Designing an antibody Fv against a Chitinophaga DUF2442 protein

The target was a DUF2442 domain-containing protein from Chitinophaga.

Target sequence: MKVEQYLIRVTYQGISREIPVKIEFKGEEHKISVDLDGTEICYERDEHDGLRAINHLEDFDPELLYRVGKGILERRP

Starting Fv: VH: QVQLVQSGAEVKKPGASVKVSCKAFGYRYTTDTSHWVRQAPGQGLEWVGWINPFLGDTRYAQKFQGRVTMTRDTSISTAYMELSRLRSDDTAVYYCARRNTQTFNLGRFYWGQGTMVTVSS VL: DIQMTQSPSSVSASVGDRVTIACQASQSSSFFLNWYQQRPGKAPQLLIYKINNLQSGVPSRFSGSGSGTDFTLTINSLQPEDFATYYCQQSYNGIYTFGGGTKLEIK

In silico complex, binder last:
């Protein structure tokens, strides 16, 4: 099992911040997650080749969750 | 092109339960939260709660805690809301709504047609 | 749960008028202050999200403002199609609350 950890830079409401990303590889499967203010948000590919948050959807601004997903894709397509 | 179709109108007596269904058609993500909002005749909108159909977790308005249960069947893209111990002031149209979190529809709800639930003695 | 107080409960206005609707939250908490328009017999439709952002397809005569606990929907140059009921809505910690609504009627 392999783990990658890195930071992405996300601009949201005019403020740029660094968000920790973790990718856990298990065989051909992988789990993508971020640490957003101490909360782990999991991401999965959607049917439009983007990334969609799958938990805590009502706890955060959808725009922030969207921008984080885009940031993950920009760093690691 | 997302369409939400709800089950038909119900007439219930006080003390009974009602279960309303909401089936999604078209382009549909199983991870979008499914909300329920009700509106008594001539009254305002009242949020009941939501379910995340992917994970199955829920959140309910305090007023309904203990009387409402939201469930889903992902194999048929259907969400359910069950309200127990009905009383006359539960008479309302019950709407399901899915919250779209994609860019082009950021935070926008797609609404079902509504289900009238009438509670009368 | 957050309480939302909306005023007035109804307003009578003429085409071309400027109308202002107020909404007050019981606590300051959220970037998720939205406004909805509901026509009779229809489901609500999102009008403004995040205080002051117009939803796609909403005319520029609608605007939102506010901060903290006090928020305002303004309709400039009222049109016949604007006669509807308007609701503010906020969320906090995944709990949603609607205001009591404002019915806008033609004079």
């Amino acid at each position: 099992m392999k783990v990658e950890q890195y930071l992405i830079r996300v601009t949201y409401q005019g403020i740029s911040r660094e968000i920790p990303v973790k990718i856990e590889f298990k065989g051909e499967e992988h789990k993508i997650s971020v640490d957003l203010d101490g909360t782990e948000i999991c991401y999965e590919r959607d049917e439009h080749d983007g990334l969609r948050a799958i938990n805590h959807l009502e706890d955060f601004d959808p725009e922030l969750l969207y921008r984080v997903g885009k940031g993950i894709l920009e760093r690691r397509p | 092109q997302v369409q939400l179709v709800q089950s038909g109108a119900e007439v219930k007596k006080p003390g009974a339960s009602v279960k309303v269904s909401c089936k999604a058609f078209g382009y549909r993500y199983t991870t979008d939260t499914s909300h329920w909002v009700r509106q008594a005749p001539g009254q305002g909108l009242e949020w009941v709660g939501w379910i995340n159909p992917f994970l199955g977790d829920t959140r309910y308005a305090q007023k309904f805690q203990g009387r409402v249960t939201m469930t889903r069947d992902t194999s048929i893209s259907t969400a359910y809301m069950e309200l127990s111990r009905l009383r006359s002031d539960d008479t309302a149209v019950y709407y399901c709504a899915r919250r779209n979190t994609q860019t082009f529809n950021l935070g926008r709800f797609y609404w079902g047609q509504g289900t009238m639930v009438t509670v009368s003695s | 749960d957050i309480q939302m107080t909306q005023s007035p409960s109804s307003v009578s206005a003429s085409v071309g008028d400027r109308v202002t609707i107020a909404c007050q939250a019981s606590q300051s908490s959220s970037f998720f202050l939205n406004w909805y328009q509901q026509r009779p017999g229809k489901a609500p439709q999102l009008l403004i999200y995040k205080i002051n952002n117009l939803q796609s397809g909403v005319p520029s005569r609608f605007s939102g403002s506010g901060s903290g606990t006090d928020f305002t929907l303004t309709i400039n140059s009222l049109q016949p199609e604007d006669f509807a009921t308007y609701y503010c809505q906020q969320s906090y910690n995944g709990i949603y609350t609607f205001g009591g609504g404002t019915k806008l009627e033609i004079k």

All structures and effects on binding here were computed rather than measured, and may be mistaken.

The first design combined H:T31M in CDR-H1 with L:G94H in CDR-L3 (H: and L: mark the heavy and light chains, target residues have no prefix, and each chain is numbered sequentially). The pair was disfavored by the calculation. H:T31 had rested against I54 and L:G94 had grazed E58 and D59, but the variant could not be placed reliably. Neither swap could be blamed alone, and the starting Fv remained the parent.

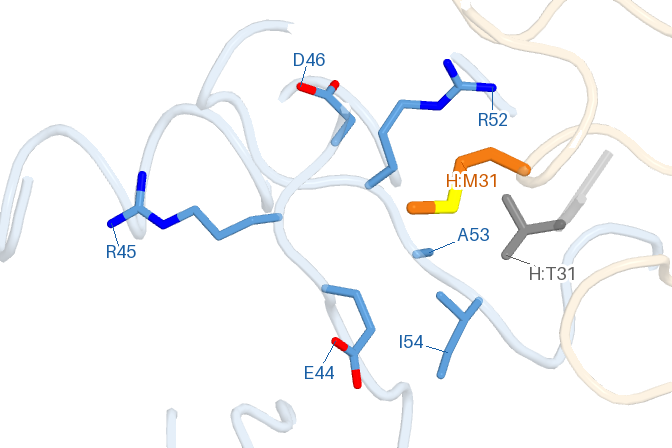
H:T31M near E44, D46, R52 and I54, with the old side chain in gray, the new one in orange and target residues in blue. Here and below, any dashes link polar atoms that lie close in one sampled model; the text counts only contacts that most of the models share.

Next came H:F54Y in CDR-H2, and the predicted effect was positive. Phenylalanine had packed against E44 and I54. Tyrosine kept both contacts and added a hydrogen bond to E44, while H:T101 lost its contact with P62. A hydroxyl probably suited a ring that already lay beside a carboxylate. This design became the parent.

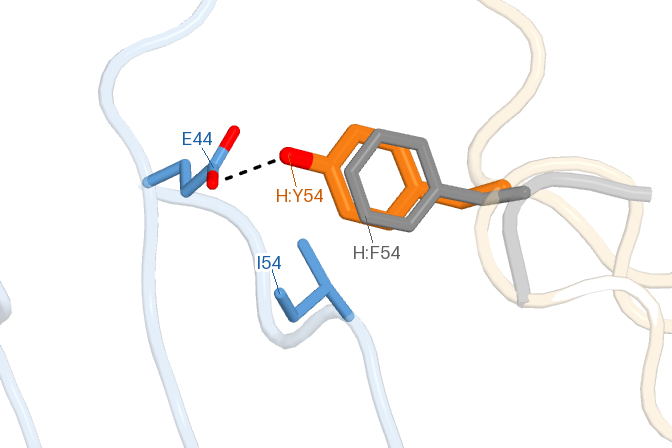
H:F54Y beside target residues E44 and I54.

H:T31F in CDR-H1 was favored by the calculation. In the parent, threonine touched only R52, whereas phenylalanine reached across E44, D46, R52 and I54. Even charged residues offer carbon atoms and flat groups to pack against, and the broad ring seemed to cover this patch better. The swap was carried forward with H:F54Y.

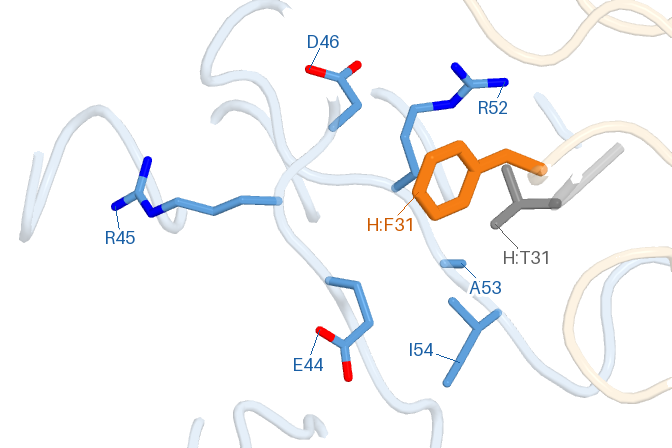
H:T31F with target residues E44, D46, R52 and I54.

For H:F31Y together with H:R99L in CDR-H3, the predicted effect was strongly negative. H:R99 had formed a salt bridge with E58, hydrogen-bonded to the L57 backbone and packed against E58 and P62. Leucine held no lasting contact, and tyrosine only brushed R52 where phenylalanine had covered the patch. The binder shifted, and H:N100 picked up E58. This design could not separate the two swaps, and both were dropped.

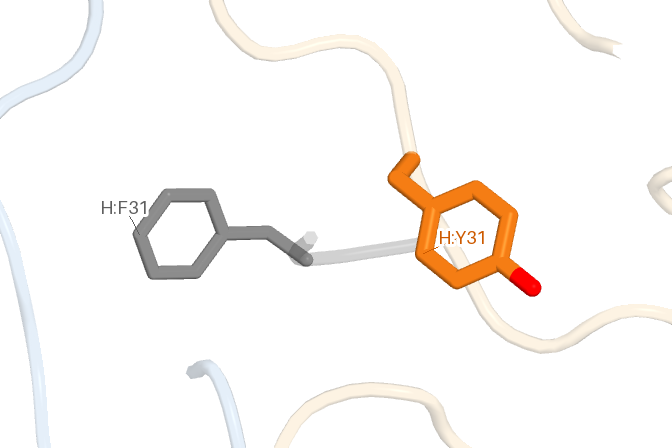
H:F31Y, with the old binder overlaid on the new pose and no target residue near enough to draw.

H:R99G left the prediction about unchanged. Glycine gave up the arginine's contacts, but H:N100 now hydrogen-bonded to E58 and touched P62, and H:R28 formed a salt bridge with D46. These gains may have offset the loss. The parent was kept.

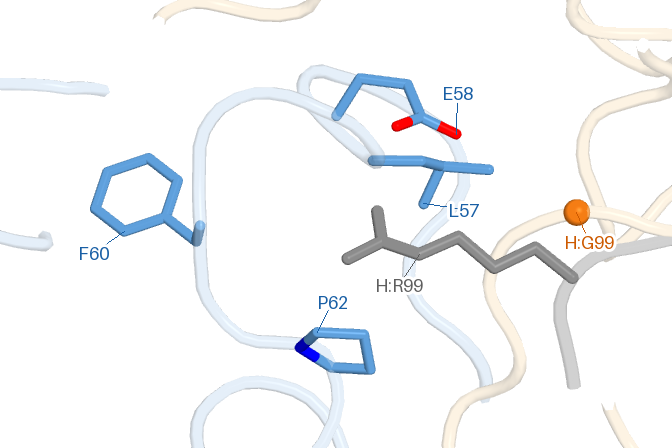
H:R99G with target residues L57, E58, F60 and P62.

At the same position, H:R99F was heavily disfavored by the calculation. The ring found no stable partner on the target. H:H35 also lost its hydrogen bond to E58, and L:F32 traded D61 for P62. Since glycine had been tolerated, losing arginine was unlikely to be the whole explanation. A bulky nonpolar group may have disturbed the polar contacts around E58.

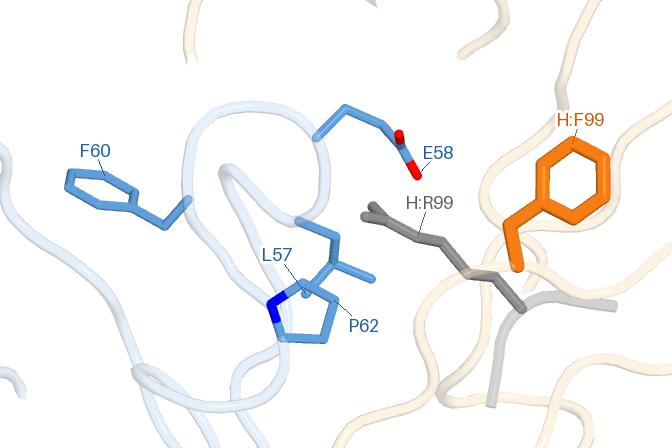
H:R99F near target residues L57, E58 and P62.

In CDR-L2, L:K50R had a large negative predicted effect. Lysine had formed salt bridges with D61 and E63, and arginine kept both while also packing against D61. The contacts did not explain the result, but keeping the charge was evidently not enough.

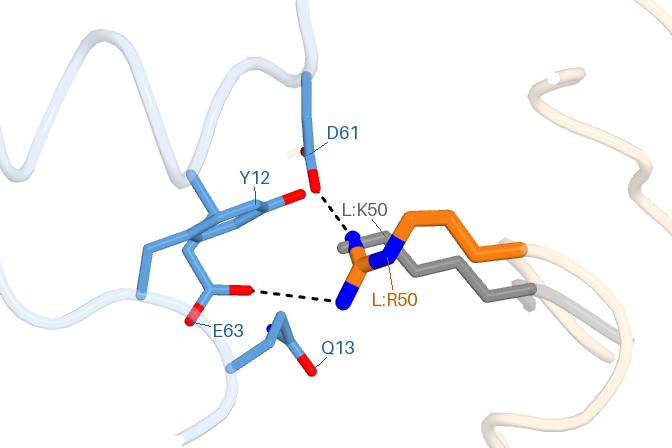
L:K50R with target residues Y12, Q13, D61 and E63.

H:R99L was then tried alone, and the calculation strongly disfavored it. No dependable pose replaced the one in which arginine had met L57, E58 and P62. Like phenylalanine, leucine probably put nonpolar bulk where E58 needed polar neighbors. It could account for the earlier double swap's result, leaving the effect of H:F31Y unknown.

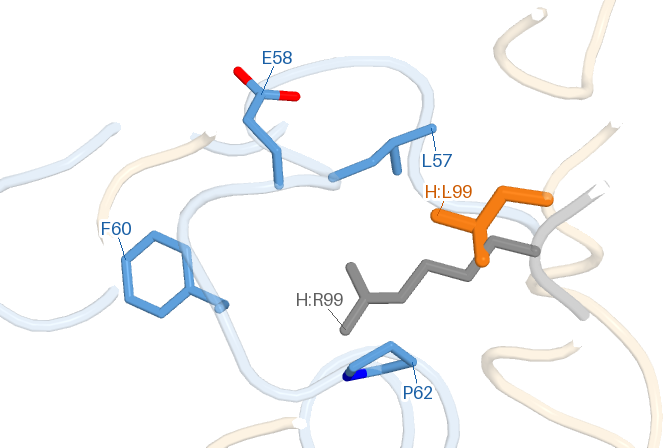
H:R99L near target residues L57, E58, F60 and P62.

With H:H35F in CDR-H1, the predicted effect was sharply negative. Histidine had hydrogen-bonded to E58, which a phenylalanine side chain cannot do. That loss was a plausible cause, though the modelled complex was too uncertain to confirm it.

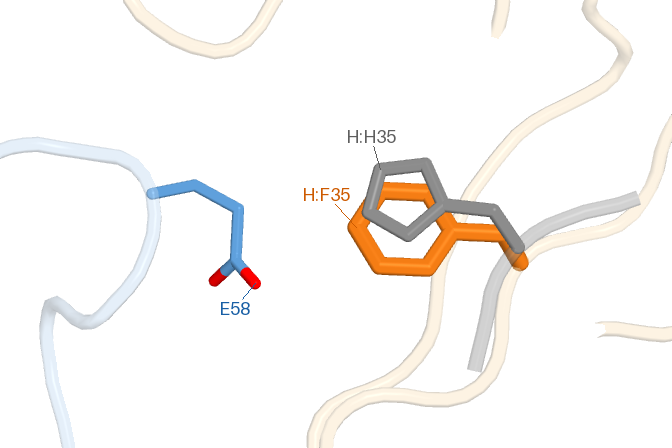
H:H35F beside target residue E58.

L:G94Y in CDR-L3 was disfavored by a wide margin in the calculation. Glycine had sat just within reach of E58, and the tyrosine variant had no trustworthy placement. There may have been too little room for a ring, or the loop may have needed glycine's flexibility. Either reading would also fit the earlier design containing L:G94H.

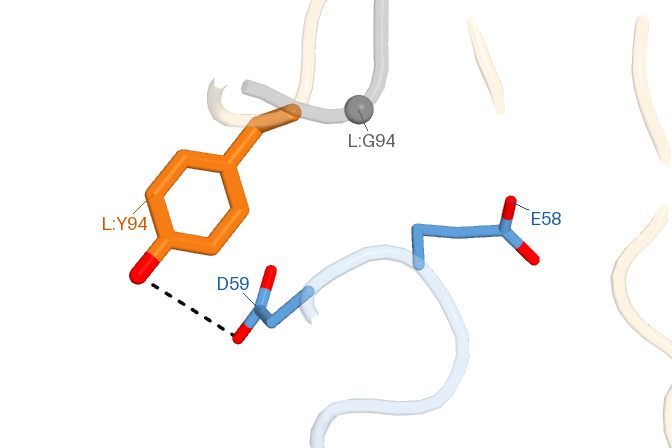
L:G94Y with target residues E58 and D59.

Two CDR-H1 swaps, H:R28D and H:F31Q, came together, and their predicted effect was negative. Position H:28 exchanged a glancing contact with E47 for one with R52, while glutamine kept only R52 from the patch that phenylalanine had covered. H:L106 gained contact with P62, but H:D32 lost its salt bridge to R52. Reduced packing and the broken bridge could both have mattered, and neither swap was isolated.

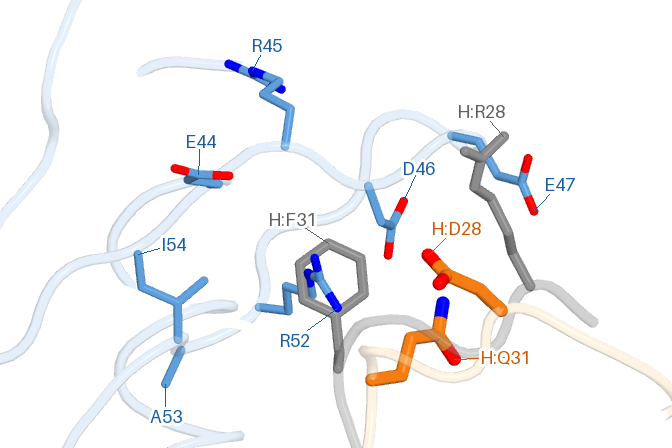
H:F31Q and H:R28D with target residues E44, D46, E47, R52 and I54.

The calculation was essentially indifferent to L:F32N in CDR-L1. Phenylalanine had leaned on D61, and asparagine made no persistent contact, suggesting that this packing contributed little. The swap was not carried forward.

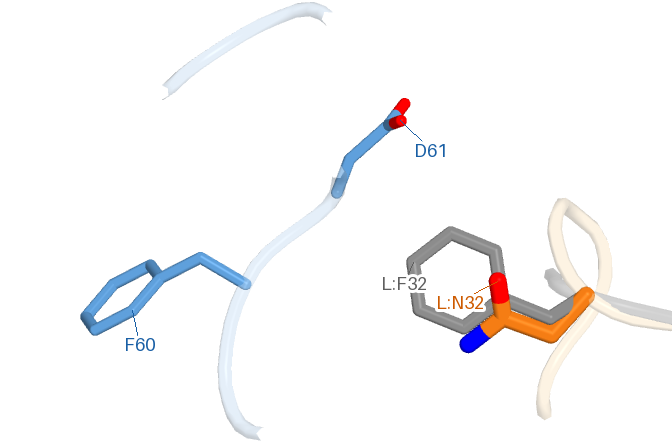
L:F32N near target residues F60 and D61.

Back in CDR-H1, H:F31L was disfavored by the calculation. Leucine retained R52 but lost E44, D46 and I54, just as glutamine had. Being hydrophobic was apparently insufficient here, and the reach and flat face of the ring seemed to matter.

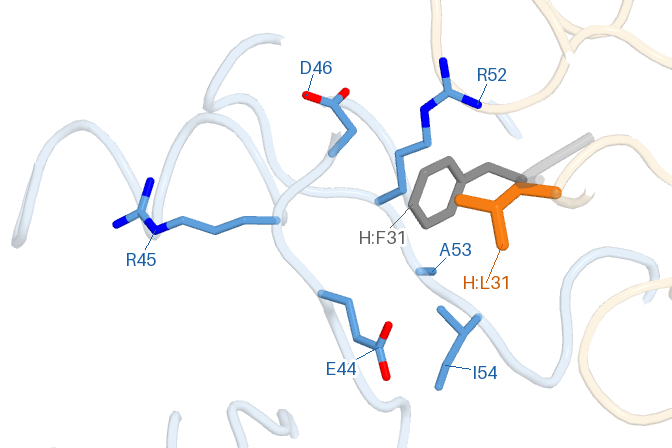
H:F31L with target residues E44, D46, R52 and I54.

Pairing H:R99K with H:G107Y in CDR-H3 gave a positive predicted effect. Lysine only skimmed E58 and P62, giving up arginine's salt bridge and its hydrogen bond to L57. Where glycine had hardly reached P62, tyrosine packed against it and hydrogen-bonded to D61. H:L106 also gained P62, and the H:F31 backbone formed a hydrogen bond to R52. Aromatic rings often sit well on proline, so tyrosine offered a plausible explanation, but neither swap was tested alone. Both passed into the new parent.

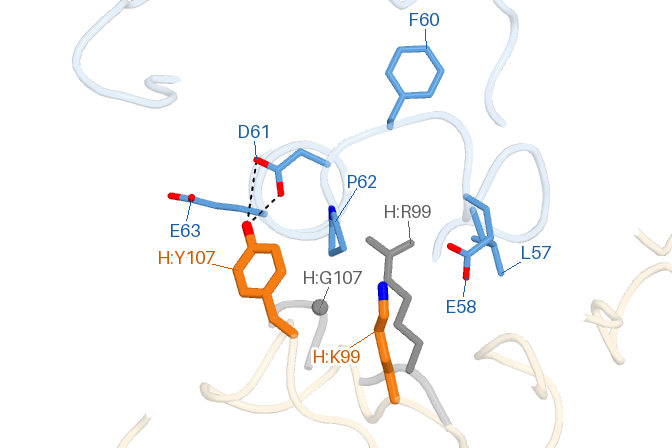
H:R99K and H:G107Y with target residues L57, E58, D61 and P62.

H:N52R in CDR-H2 was strongly disfavored by the calculation. Asparagine had hydrogen-bonded to the backbone of I54, and the variant yielded no reliable pose. Arginine can donate hydrogen bonds too, but was perhaps too long for such a close approach.

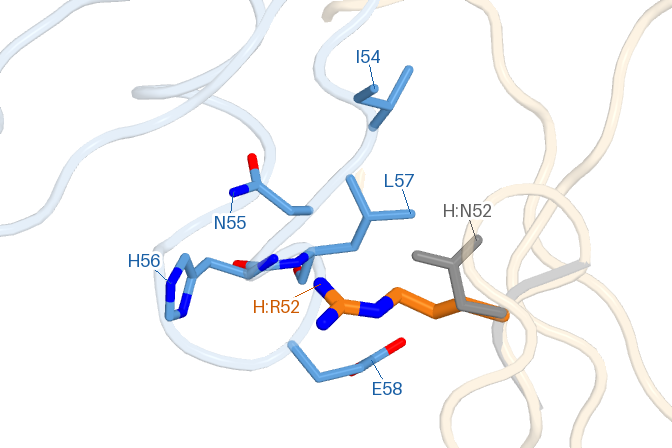
H:N52R overlaid on the parent's pose, with target residues I54 through E58.

For H:W50K, also in CDR-H2, the predicted effect was large and negative. Tryptophan had packed against E58, and with lysine the binding geometry was uncertain. Although its charge complemented the glutamate, a thin, flexible chain probably could not replace the broad indole surface. The parent stayed as it was.

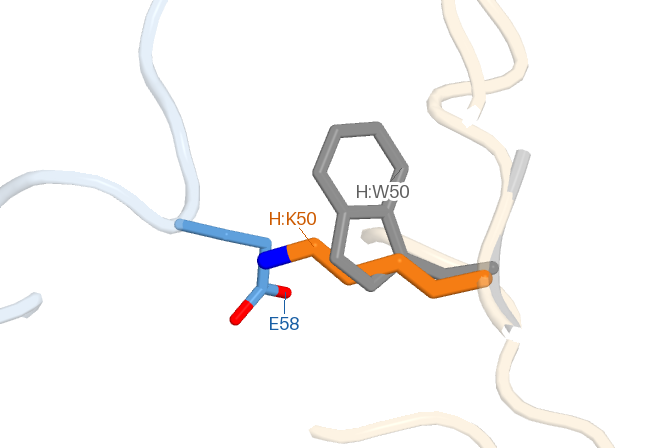
H:W50K overlaid on the parent's pose, beside target residue E58.

The best design of the series carried H:T31F, H:F54Y, H:R99K and H:G107Y, with the light chain unchanged. The calculation favored it greatly over the start and modelled its interface with confidence.

Final Fv: VH: QVQLVQSGAEVKKPGASVKVSCKAFGYRYTFDTSHWVRQAPGQGLEWVGWINPYLGDTRYAQKFQGRVTMTRDTSISTAYMELSRLRSDDTAVYYCARKNTQTFNLYRFYWGQGTMVTVSS VL: DIQMTQSPSSVSASVGDRVTIACQASQSSSFFLNWYQQRPGKAPQLLIYKINNLQSGVPSRFSGSGSGTDFTLTINSLQPEDFATYYCQQSYNGIYTFGGGTKLEIK

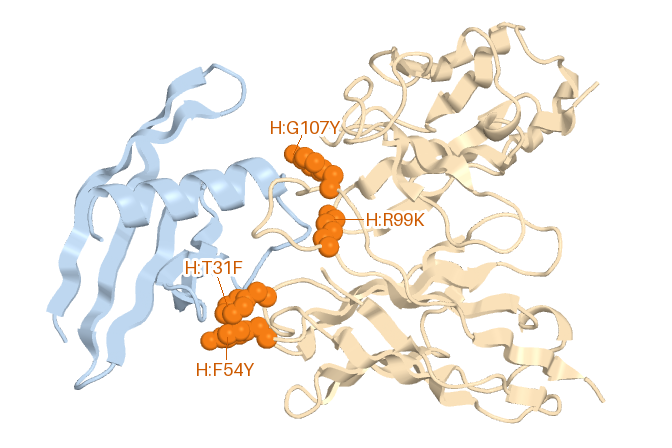
The final complex, with the target in pale blue, the binder in pale orange and side chains that differ from the start as orange spheres.

On this largely acidic site, the predictions favored aromatic packing combined with well-placed hydrogen bonds. They preferred phenylalanine at H:31, over D46, R52 and I54, and tyrosine at H:54, bonding to E44. Tyrosine at H:107, against D61 and P62, was favored in company with lysine at H:99. Around E58, the best model kept hydrogen bonds from H:T33, H:H35 and L:Y96, along with the broad ring of H:W50. It also kept the short amide of H:N52 at the I54 backbone, the acid of H:D32 opposite R52, and lysine at L:50 bridging D61 and E63.

The predictions argued against leucine or phenylalanine at H:99, tyrosine in place of L:G94, leucine in place of the H:F31 ring, and a nonpolar ring at H:35. Positive charge was no general answer to the acidic surface either, since H:N52R, H:W50K and even the conservative L:K50R were all strongly disfavored. Side-chain shape and reach appeared to count for more than charge alone.